Side-chain swaps in a minibinder against an Immunity protein 63 domain-containing protein

The starting design is an 88-residue minibinder that lays two strands against its target, an Immunity protein 63 domain-containing protein, with a third strand and a helix adding contacts. All structures and binding verdicts here come from prediction, not measurement.

Target sequence: MNRYLQVFIEVFSSIIYKYKFEVKSIDDVTILLSKKDFQLEFVMWRETTDIFYNIIISKTKIEKFSISNFIISNMNEQDRNIGVTIDSNDTPFQRNIRALKYFSNLFSRSFSGMLEGDKKWLEDYKNSPYFEEPRIIDR

Starting binder: GKKKRRRRRIRTFPFYLKDKDGDNVFVLIPIFYLEDEDGEKEITEIHIKLEGKKGIKYFKVKNPEDYSQDPFEAIDQLREKLKEILAQ

Predicted starting complex, target first:
Amino acid sequence: MNRYLQVFIEVFSSIIYKYKFEVKSIDDVTILLSKKDFQLEFVMWRETTDIFYNIIISKTKIEKFSISNFIISNMNEQDRNIGVTIDSNDTPFQRNIRALKYFSNLFSRSFSGMLEGDKKWLEDYKNSPYFEEPRIIDR
Amino acid sequence: GKKKRRRRRIRTFPFYLKDKDGDNVFVLIPIFYLEDEDGEKEITEIHIKLEGKKGIKYFKVKNPEDYSQDPFEAIDQLREKLKEILAQ
């Protein structure tokens, strides 16, 4: 059972509705936001959330880009305005919930093109210090 | 022939600490590392961004080898060191 699923759906509800994503938990740590041609994959493990942009190339091939570091590098103070008091005694679970809220704001503010399936972000990503070689997944 | 290849990986850690006055400082630490097929890791760079009442400060850790080469353990060491620095 994915402990983050309920909170994830609440936090991402506006994005899910506006961009018409299908939501699916595939294991205890992984949630997918899916459309026909791409997925956003959220892996919530220990004290971090990894985010992948999965481009569906064919029935058997996916190109998987690690994007969390790229998008978080664009975070500003406004993205952190989430209506809660910060407690320095927080747990990894609480930090991950806060990070989901940051990512939701950040996607809506700066990366709506990713949510629409526009691939223009790839050029900026490849030229950034946060570029990681994509993985090709055969399925 | 084939060689053991290392992939460049990045893991970024956001969290808050308190300064000496009890005010929040947002901390962002990207850790850059190389990882081979066996999962063995070598940290190459550690960057630190601090965002607090005095503005934004950004710097690079001079000796990343002084920390654990596992980013998840290195972050615990870095967090504790930053707590000490910010308390001064």
């Amino acid at each position: 059972m994915n402990r983050y699923l309920q909170v994830f759906i609440e936090v991402f509800s506006s994005i899910i509705y506006k961009y018409k994503f299908e939501v699916k938990s595939i294991d205890d740590v992984t949630i997918l936001l899916s459309k026909k041609d791409f997925q956003l994959e959220f892996v919530m493990w220990r004290e971090t959330t990894d985010i992948f942009y999965n481009i569906i190339i064919s029935k058997t091939k996916i190109e998987k880009f690690s994007i969390s570091n790229f998008i978080i590098s664009n975070m500003n103070e406004q993205d952190r305005n989430i209506g809660v008091t910060i407690d320095s005694n927080d747990t990894p679970f609480q930090r991950n919930i806060r990070a989901l809220k940051y990512f939701s704001n950040l996607f809506s503010r700066s990366f709506s093109g990713m949510l629409e399936g526009d691939k223009k972000w790839l050029e900026d990503y490849k030229n950034s210090p946060y570029f990681e070689e994509p993985r090709i997944i055969d399925r | 022939g084939k060689k053991k290849r290392r992939r460049r990986r990045i893991r970024t850690f956001p969290f808050y600490l308190k300064d000496k006055d009890g005010d929040n400082v947002f901390v962002l630490i990207p850790i850059f590392y190389l990882e081979d097929e066996d999962g063995e890791k070598e940290i190459t760079e550690i960057h630190i961004k601090l965002e607090g009442k005095k503005g934004i400060k950004y710097f690079k850790v001079k000796n990343p080898e002084d920390y654990s080469q596992d980013p998840f353990e290195a972050i615990d060491q870095l967090r504790e060191k930053l707590k000490e620095i910010l308390a001064q």

On the binder's first strand, Ile10 and Thr12 hydrogen-bond to target Asn69, and Arg11 pairs with target Asp50. Phe26, on the second strand, rests on target Met75 and Arg80, while Phe72, on the helix, lies against target Trp45 and Arg46.

Each step changes the parent sequence, meaning the best design so far. Residues belong to the binder unless marked as the target's.

Step 1. Problem: Arg11 forms a salt bridge with target Asp50, and Phe26 rests on target Met75 and Arg80. What follows from p.Arg11Asn with p.Phe26Asp? Solution: The modelled interaction gets much weaker, and no reliable binding arrangement emerges. Losing the charge pair, the aromatic ring or both may be responsible.

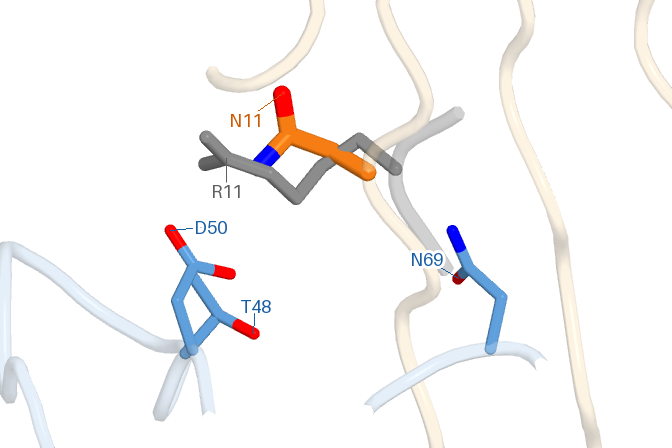
The swap p.Arg11Asn near target Thr48, Asp50 and Asn69, with the old side chain gray, the new one orange and target residues blue. Throughout, dashed lines are the polar contacts of just the one model drawn; the text goes by what most predictions agree on, which may be fewer bonds.

Step 2. Problem: Phe26 covers target Met75 and Arg80, while Ile75 only grazes target Glu47. How do p.Phe26Leu and p.Ile75Glu fare? Solution: The pair is predicted to be highly damaging, leaving the binder's placement uncertain. Leucine lacks the ring's flat face, and the new glutamate could repel target Glu47.

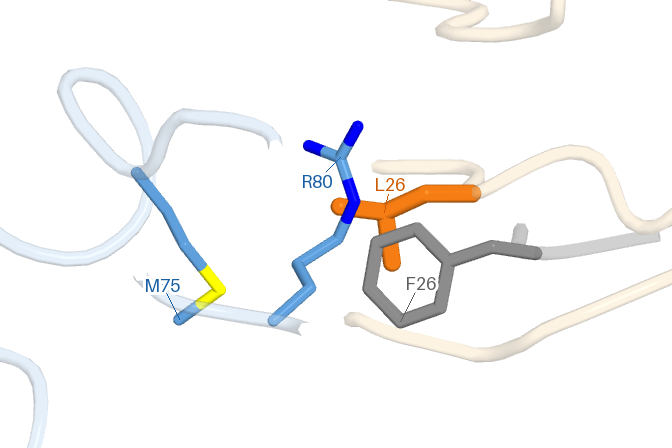
The swap p.Phe26Leu beside target Met75 and Arg80.

Step 3. Problem: Arg8 hydrogen-bonds to the backbone of target Pro129 and Phe131, and Arg11 pairs with target Asp50. What do p.Arg8Phe and p.Arg11Asp do? Solution: The variant badly underperforms in silico and has no dependable pose. Phenylalanine's side chain cannot donate those hydrogen bonds, and aspartate would set one acid against another.

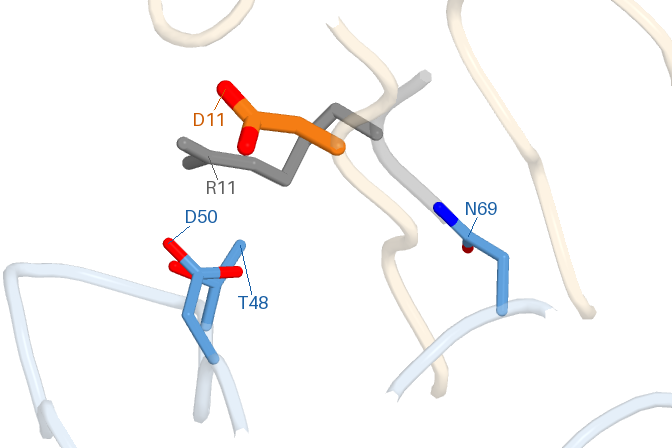
The swap p.Arg11Asp near target Thr48, Asp50 and Asn69.

Step 4. Problem: With the same arginines reaching the target's backbone and its Asp50, what comes of p.Arg8Thr and p.Arg11Ser? Solution: They are expected to reduce affinity sharply, and the docking is again uncertain. These small, neutral side chains probably lack the reach or charge needed at one or both positions.

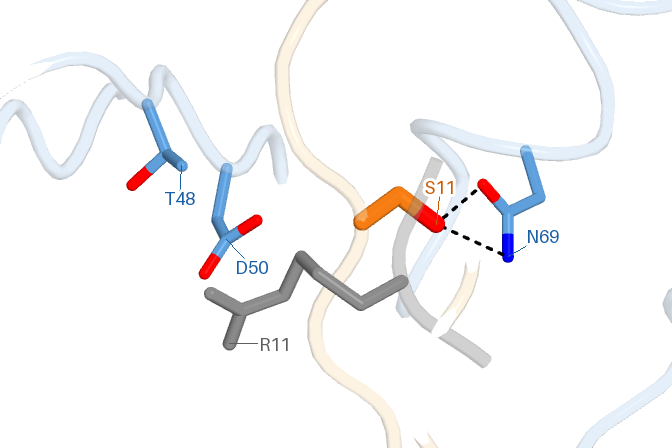
The swap p.Arg11Ser near target Thr48, Asp50 and Asn69.

Step 5. Problem: Arg8 bonds to the target's backbone, and Phe72 lies against target Trp45 and Arg46. What is the effect of p.Arg8Tyr with p.Phe72Lys? Solution: The combination is predicted to be very harmful, with no trustworthy pose. Lysine would bring positive charge toward target Arg46, though the loss of Arg8 may matter too.

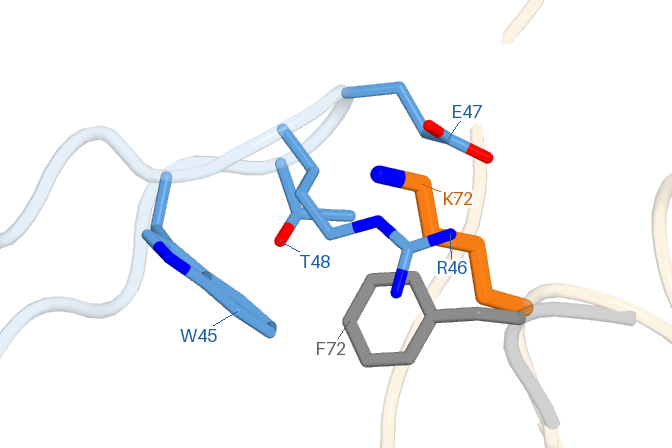
The swap p.Phe72Lys, overlaid on the parent's pose, near target Trp45, Arg46, Glu47 and Thr48.

Step 6. Problem: Arg7 bonds to the backbone of target Glu133 and leans on target Arg135 despite their like charges; Lys49 brushes target Met75. What happens with p.Arg7His and p.Lys49Phe? Solution: The modelled interaction gets far weaker. His7 hardly reaches target Glu133, and Phe49 finds no lasting partner. Lys18 gains a backbone bond to target Ile86, but Arg9 loses target Glu132 and Phe32 loses target Tyr130, suggesting that this edge of the interface loosens.

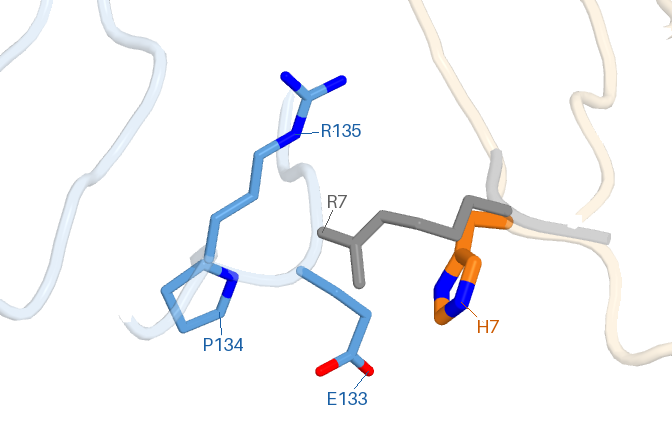
The swap p.Arg7His beside target Glu133, Pro134 and Arg135.

Step 7. Problem: Arg7 contacts target Glu133 and Arg135, and Phe26 sits on target Met75 and Arg80. How does the binder take p.Arg7Lys with p.Phe26Arg? Solution: A steep drop in affinity is expected, and no convincing complex forms. Lysine keeps the charge at position 7, so the likelier cause is a new positive charge facing target Arg80.

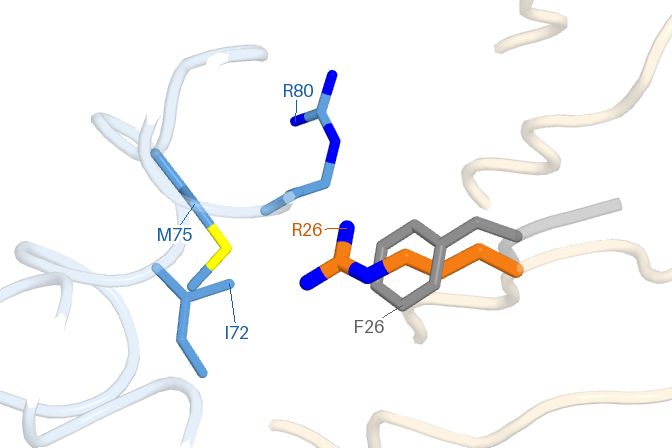
The swap p.Phe26Arg near target Ile72, Met75 and Arg80.

Step 8. Problem: Phe26 meets target Met75 and Arg80, and Phe72 meets target Trp45 and Arg46. Where do p.Phe26Gln and p.Phe72Tyr lead? Solution: The design underperforms heavily in silico, without a settled pose. Glutamine gives up the ring at 26, a plausible cause, but the added hydroxyl at 72 cannot be ruled out.

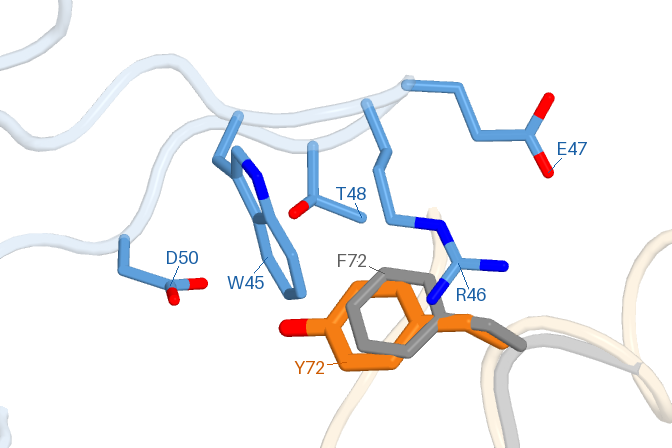
The swap p.Phe72Tyr near target Trp45, Arg46, Glu47, Thr48 and Asp50.

Step 9. Problem: Pro14 touches target Ile72, and Asp76 sits near the like-charged target Glu47. What results from p.Pro14Phe with p.Asp76Glu? Solution: The pair is predicted to be advantageous and enters the parent sequence. Phe14 contacts target Ile72, Met75, Ala99, Tyr102 and Phe103, while Glu76 grazes target Arg95. Tyr16, Lys18 and Asp70 gain contacts as Ile10, Phe13 and Leu28 lose some. Filling a hydrophobic pocket probably explains the gain, although relieving the repulsion at 76 may contribute.

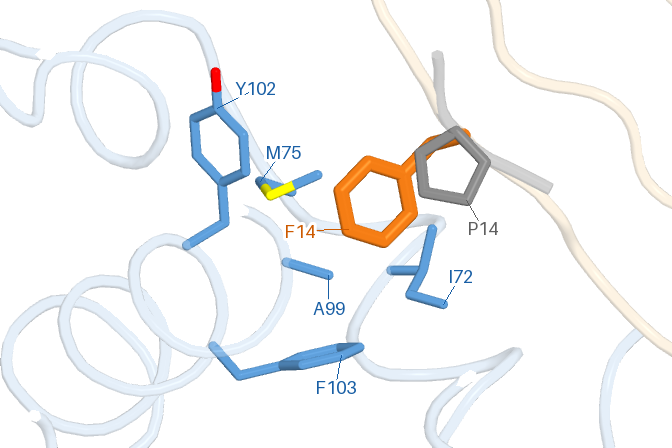
The swap p.Pro14Phe among target Ile72, Met75, Ala99, Tyr102 and Phe103.

Step 10. Problem: Phe26 rests on target Met75 and Arg80, and Glu51 forms a salt bridge with that arginine. What do p.Phe26Tyr and p.Glu51Met bring? Solution: The modelled interaction gets much weaker, so the parent stays. Tyr26 keeps only target Arg80, which Met51 scarcely touches and Tyr16 no longer hydrogen-bonds. Glu73 gains a salt bridge to target Arg46, but that apparently cannot offset the broken network around target Arg80.

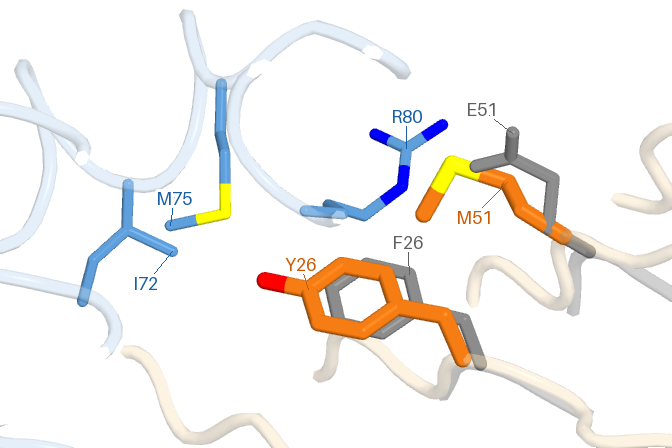
The swaps p.Phe26Tyr and p.Glu51Met near target Ile72, Met75 and Arg80.

Step 11. Problem: Ile10 bonds through its backbone to target Asn69 and nestles against it and target Tyr130; Phe26 covers target Met75 and Arg80. How do p.Ile10Val and p.Phe26Tyr fare? Solution: The variant outperforms the parent in silico and replaces it. Both new residues keep the old contacts, and Lys18 adds a backbone bond to target Ser88, so the source of the gain is unclear. Tyrosine evidently fits here, which points to p.Glu51Met as the trouble in step 10.

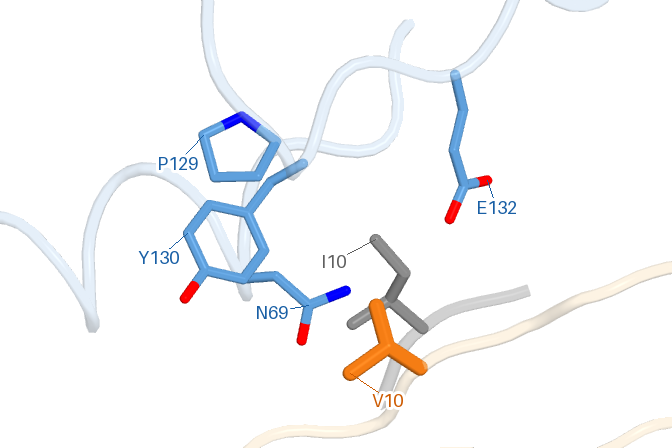
The swap p.Ile10Val near target Asn69, Pro129, Tyr130 and Glu132.

Step 12. Problem: Arg11 now hydrogen-bonds to target Thr48 and lies on target Asp50, while Lys83 bonds to target Ser88 and Asn89. What follows from p.Arg11Tyr with p.Lys83Arg? Solution: These swaps are expected to reduce affinity. Tyr11 keeps only target Asp50, Arg83 makes no stable contact, and Phe14, Tyr16 and Lys18 each lose some packing. The missing hydrogen bonds at either site could be the cause.

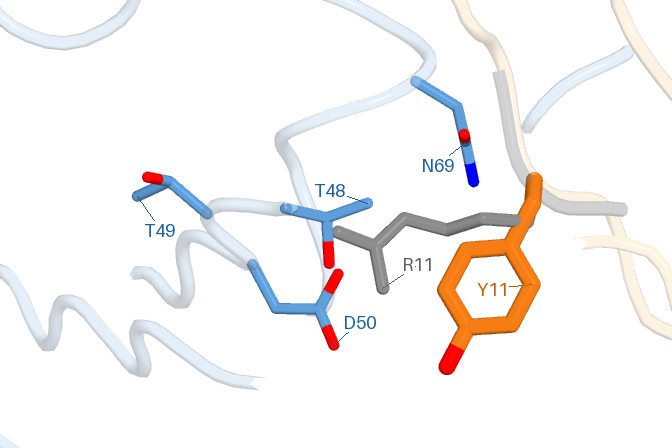
The swap p.Arg11Tyr near target Thr48, Thr49, Asp50 and Asn69.

Step 13. Problem: Phe72 now lies on target Arg46 and Thr48, and Glu73 skims that arginine. What happens with p.Phe72Glu and p.Glu73Asp? Solution: The change is predicted to be harmful. Yet Glu72 hydrogen-bonds to target Thr48 and the backbone of target Glu47, and Asp73 pairs with target Arg46. Polar bonds, which compete with water, may not repay the lost ring, and Glu76 now lies near the like-charged target Glu47.

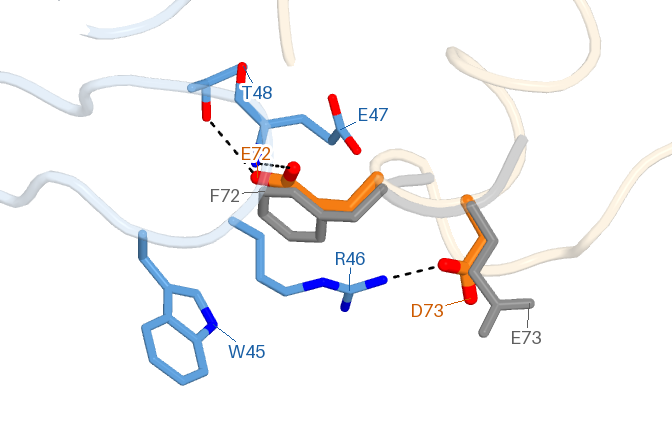
The swaps p.Phe72Glu and p.Glu73Asp near target Trp45, Arg46, Glu47 and Thr48.

Step 14. Problem: Leu28 just brushes target Ile72, and Glu40 has no regular target partner. What comes of p.Leu28Gln and p.Glu40Asn? Solution: Both together are predicted to be tolerated, without displacing the parent. Gln28 touches target Ile72 and bonds to its backbone, while Asn40 stays uninvolved. New bonds from Arg8 and Val10 may balance contacts lost by Tyr16 and Lys18.

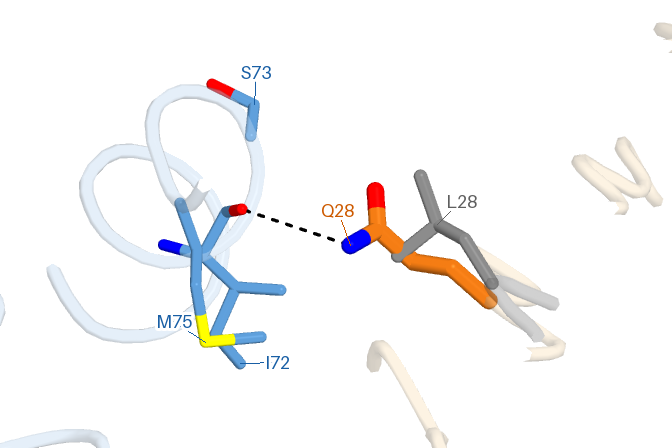
The swap p.Leu28Gln near target Ile72, Ser73 and Met75.

Step 15. Problem: Arg7 no longer holds the target steadily, and Phe72 rests on target Arg46 and Thr48. What do p.Arg7Tyr and p.Phe72Glu do? Solution: The modelled interaction gets weaker. Tyr7 stays unengaged, and Glu72 gains a salt bridge to target Arg46 and a hydrogen bond to target Thr48. However, Arg11 slips off target Asp50 and Phe14 off target Ala99. Alongside step 13, this suggests phenylalanine suits position 72 better than an acid does.

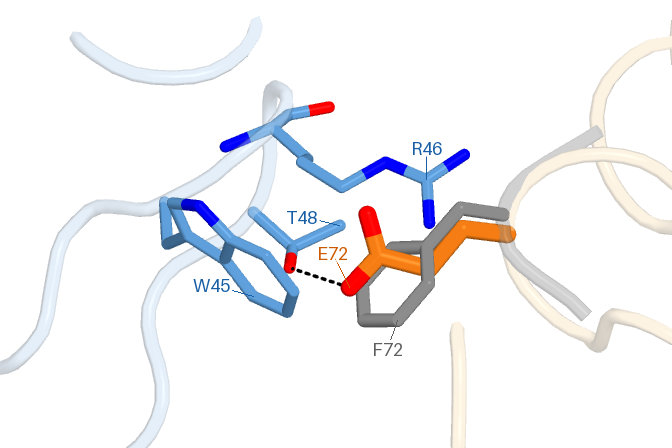
The swap p.Phe72Glu near target Trp45, Arg46 and Thr48.

Step 16. Problem: Glu73 grazes target Arg46, and Glu76 now forms a salt bridge with target Arg95. What is the effect of p.Glu73Asp with p.Glu76Arg? Solution: The pair is predicted to be harmless but no advance, so the parent stands. Asp73 pairs with target Arg46, while Arg76 pairs with target Glu47 but also approaches target Arg46. With both charges nearby, gains and losses probably cancel.

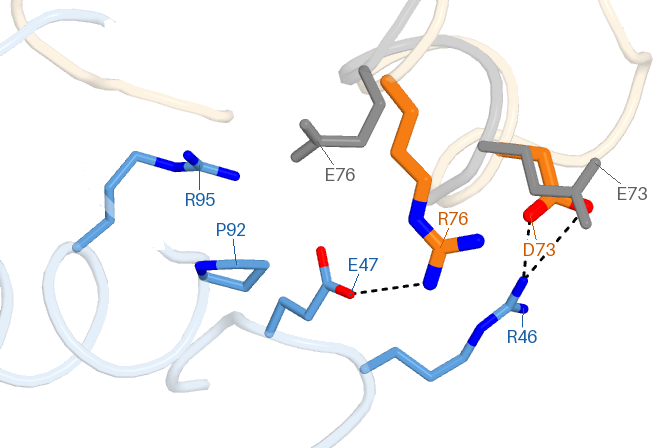
The swaps p.Glu76Arg and p.Glu73Asp near target Arg46, Glu47, Pro92 and Arg95.

Step 17. Problem: Leu28 and Glu73 lightly touch target Ile72 and Arg46, respectively. How do p.Leu28Ile and p.Glu73Met fare? Solution: The variant performs about level in silico, and the parent is kept. Ile28 has no persistent contact, Met73 still skims target Arg46, and Tyr26 loses target Met75. Both swapped positions seem peripheral.

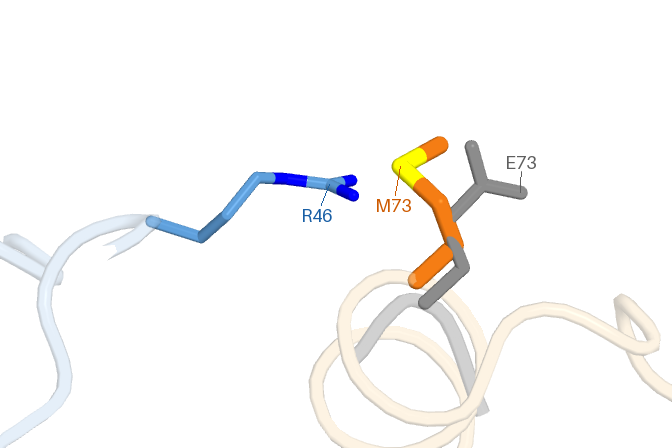
The swap p.Glu73Met beside target Arg46.

The best design overall comes from step 11 and carries p.Ile10Val, p.Pro14Phe, p.Phe26Tyr and p.Asp76Glu. It far outperforms the start in silico, and its interface is predicted with confidence.

Final binder: GKKKRRRRRVRTFFFYLKDKDGDNVYVLIPIFYLEDEDGEKEITEIHIKLEGKKGIKYFKVKNPEDYSQDPFEAIEQLREKLKEILAQ

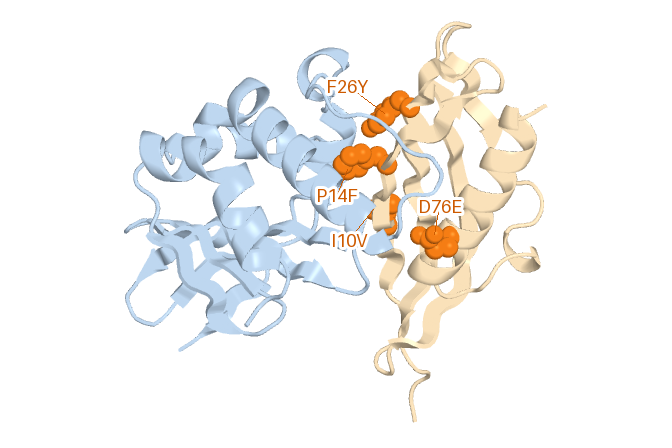
The whole final complex, with the target pale blue, the binder pale orange and side chains that differ from the start as orange spheres.

What does this target want? The predictions favor a first strand held to target Asn69 by Val10 and Thr12, with a large hydrophobic ring at 14 filling the pocket of target Ile72, Met75, Ala99, Tyr102 and Phe103. Around target Arg80, they favor an aromatic residue at 26, the hydrogen bond from Tyr16 and an acid at 51. They also favor Arg11 beside target Thr48 and Asp50, Phe72 against target Arg46 and Thr48, and Lys83 bonding to target Ser88 and Asn89. Positions 28, 40, 73 and 76 appear more forgiving.

The predictions disfavor nonaromatic residues at 26, removing the charge at 51, replacing Arg11 and putting a charge at 72, even when it adds polar bonds. Variants that replace Arg7 or Arg8 also fare poorly. Because every swap comes paired with another, each preference for a single position remains an inference.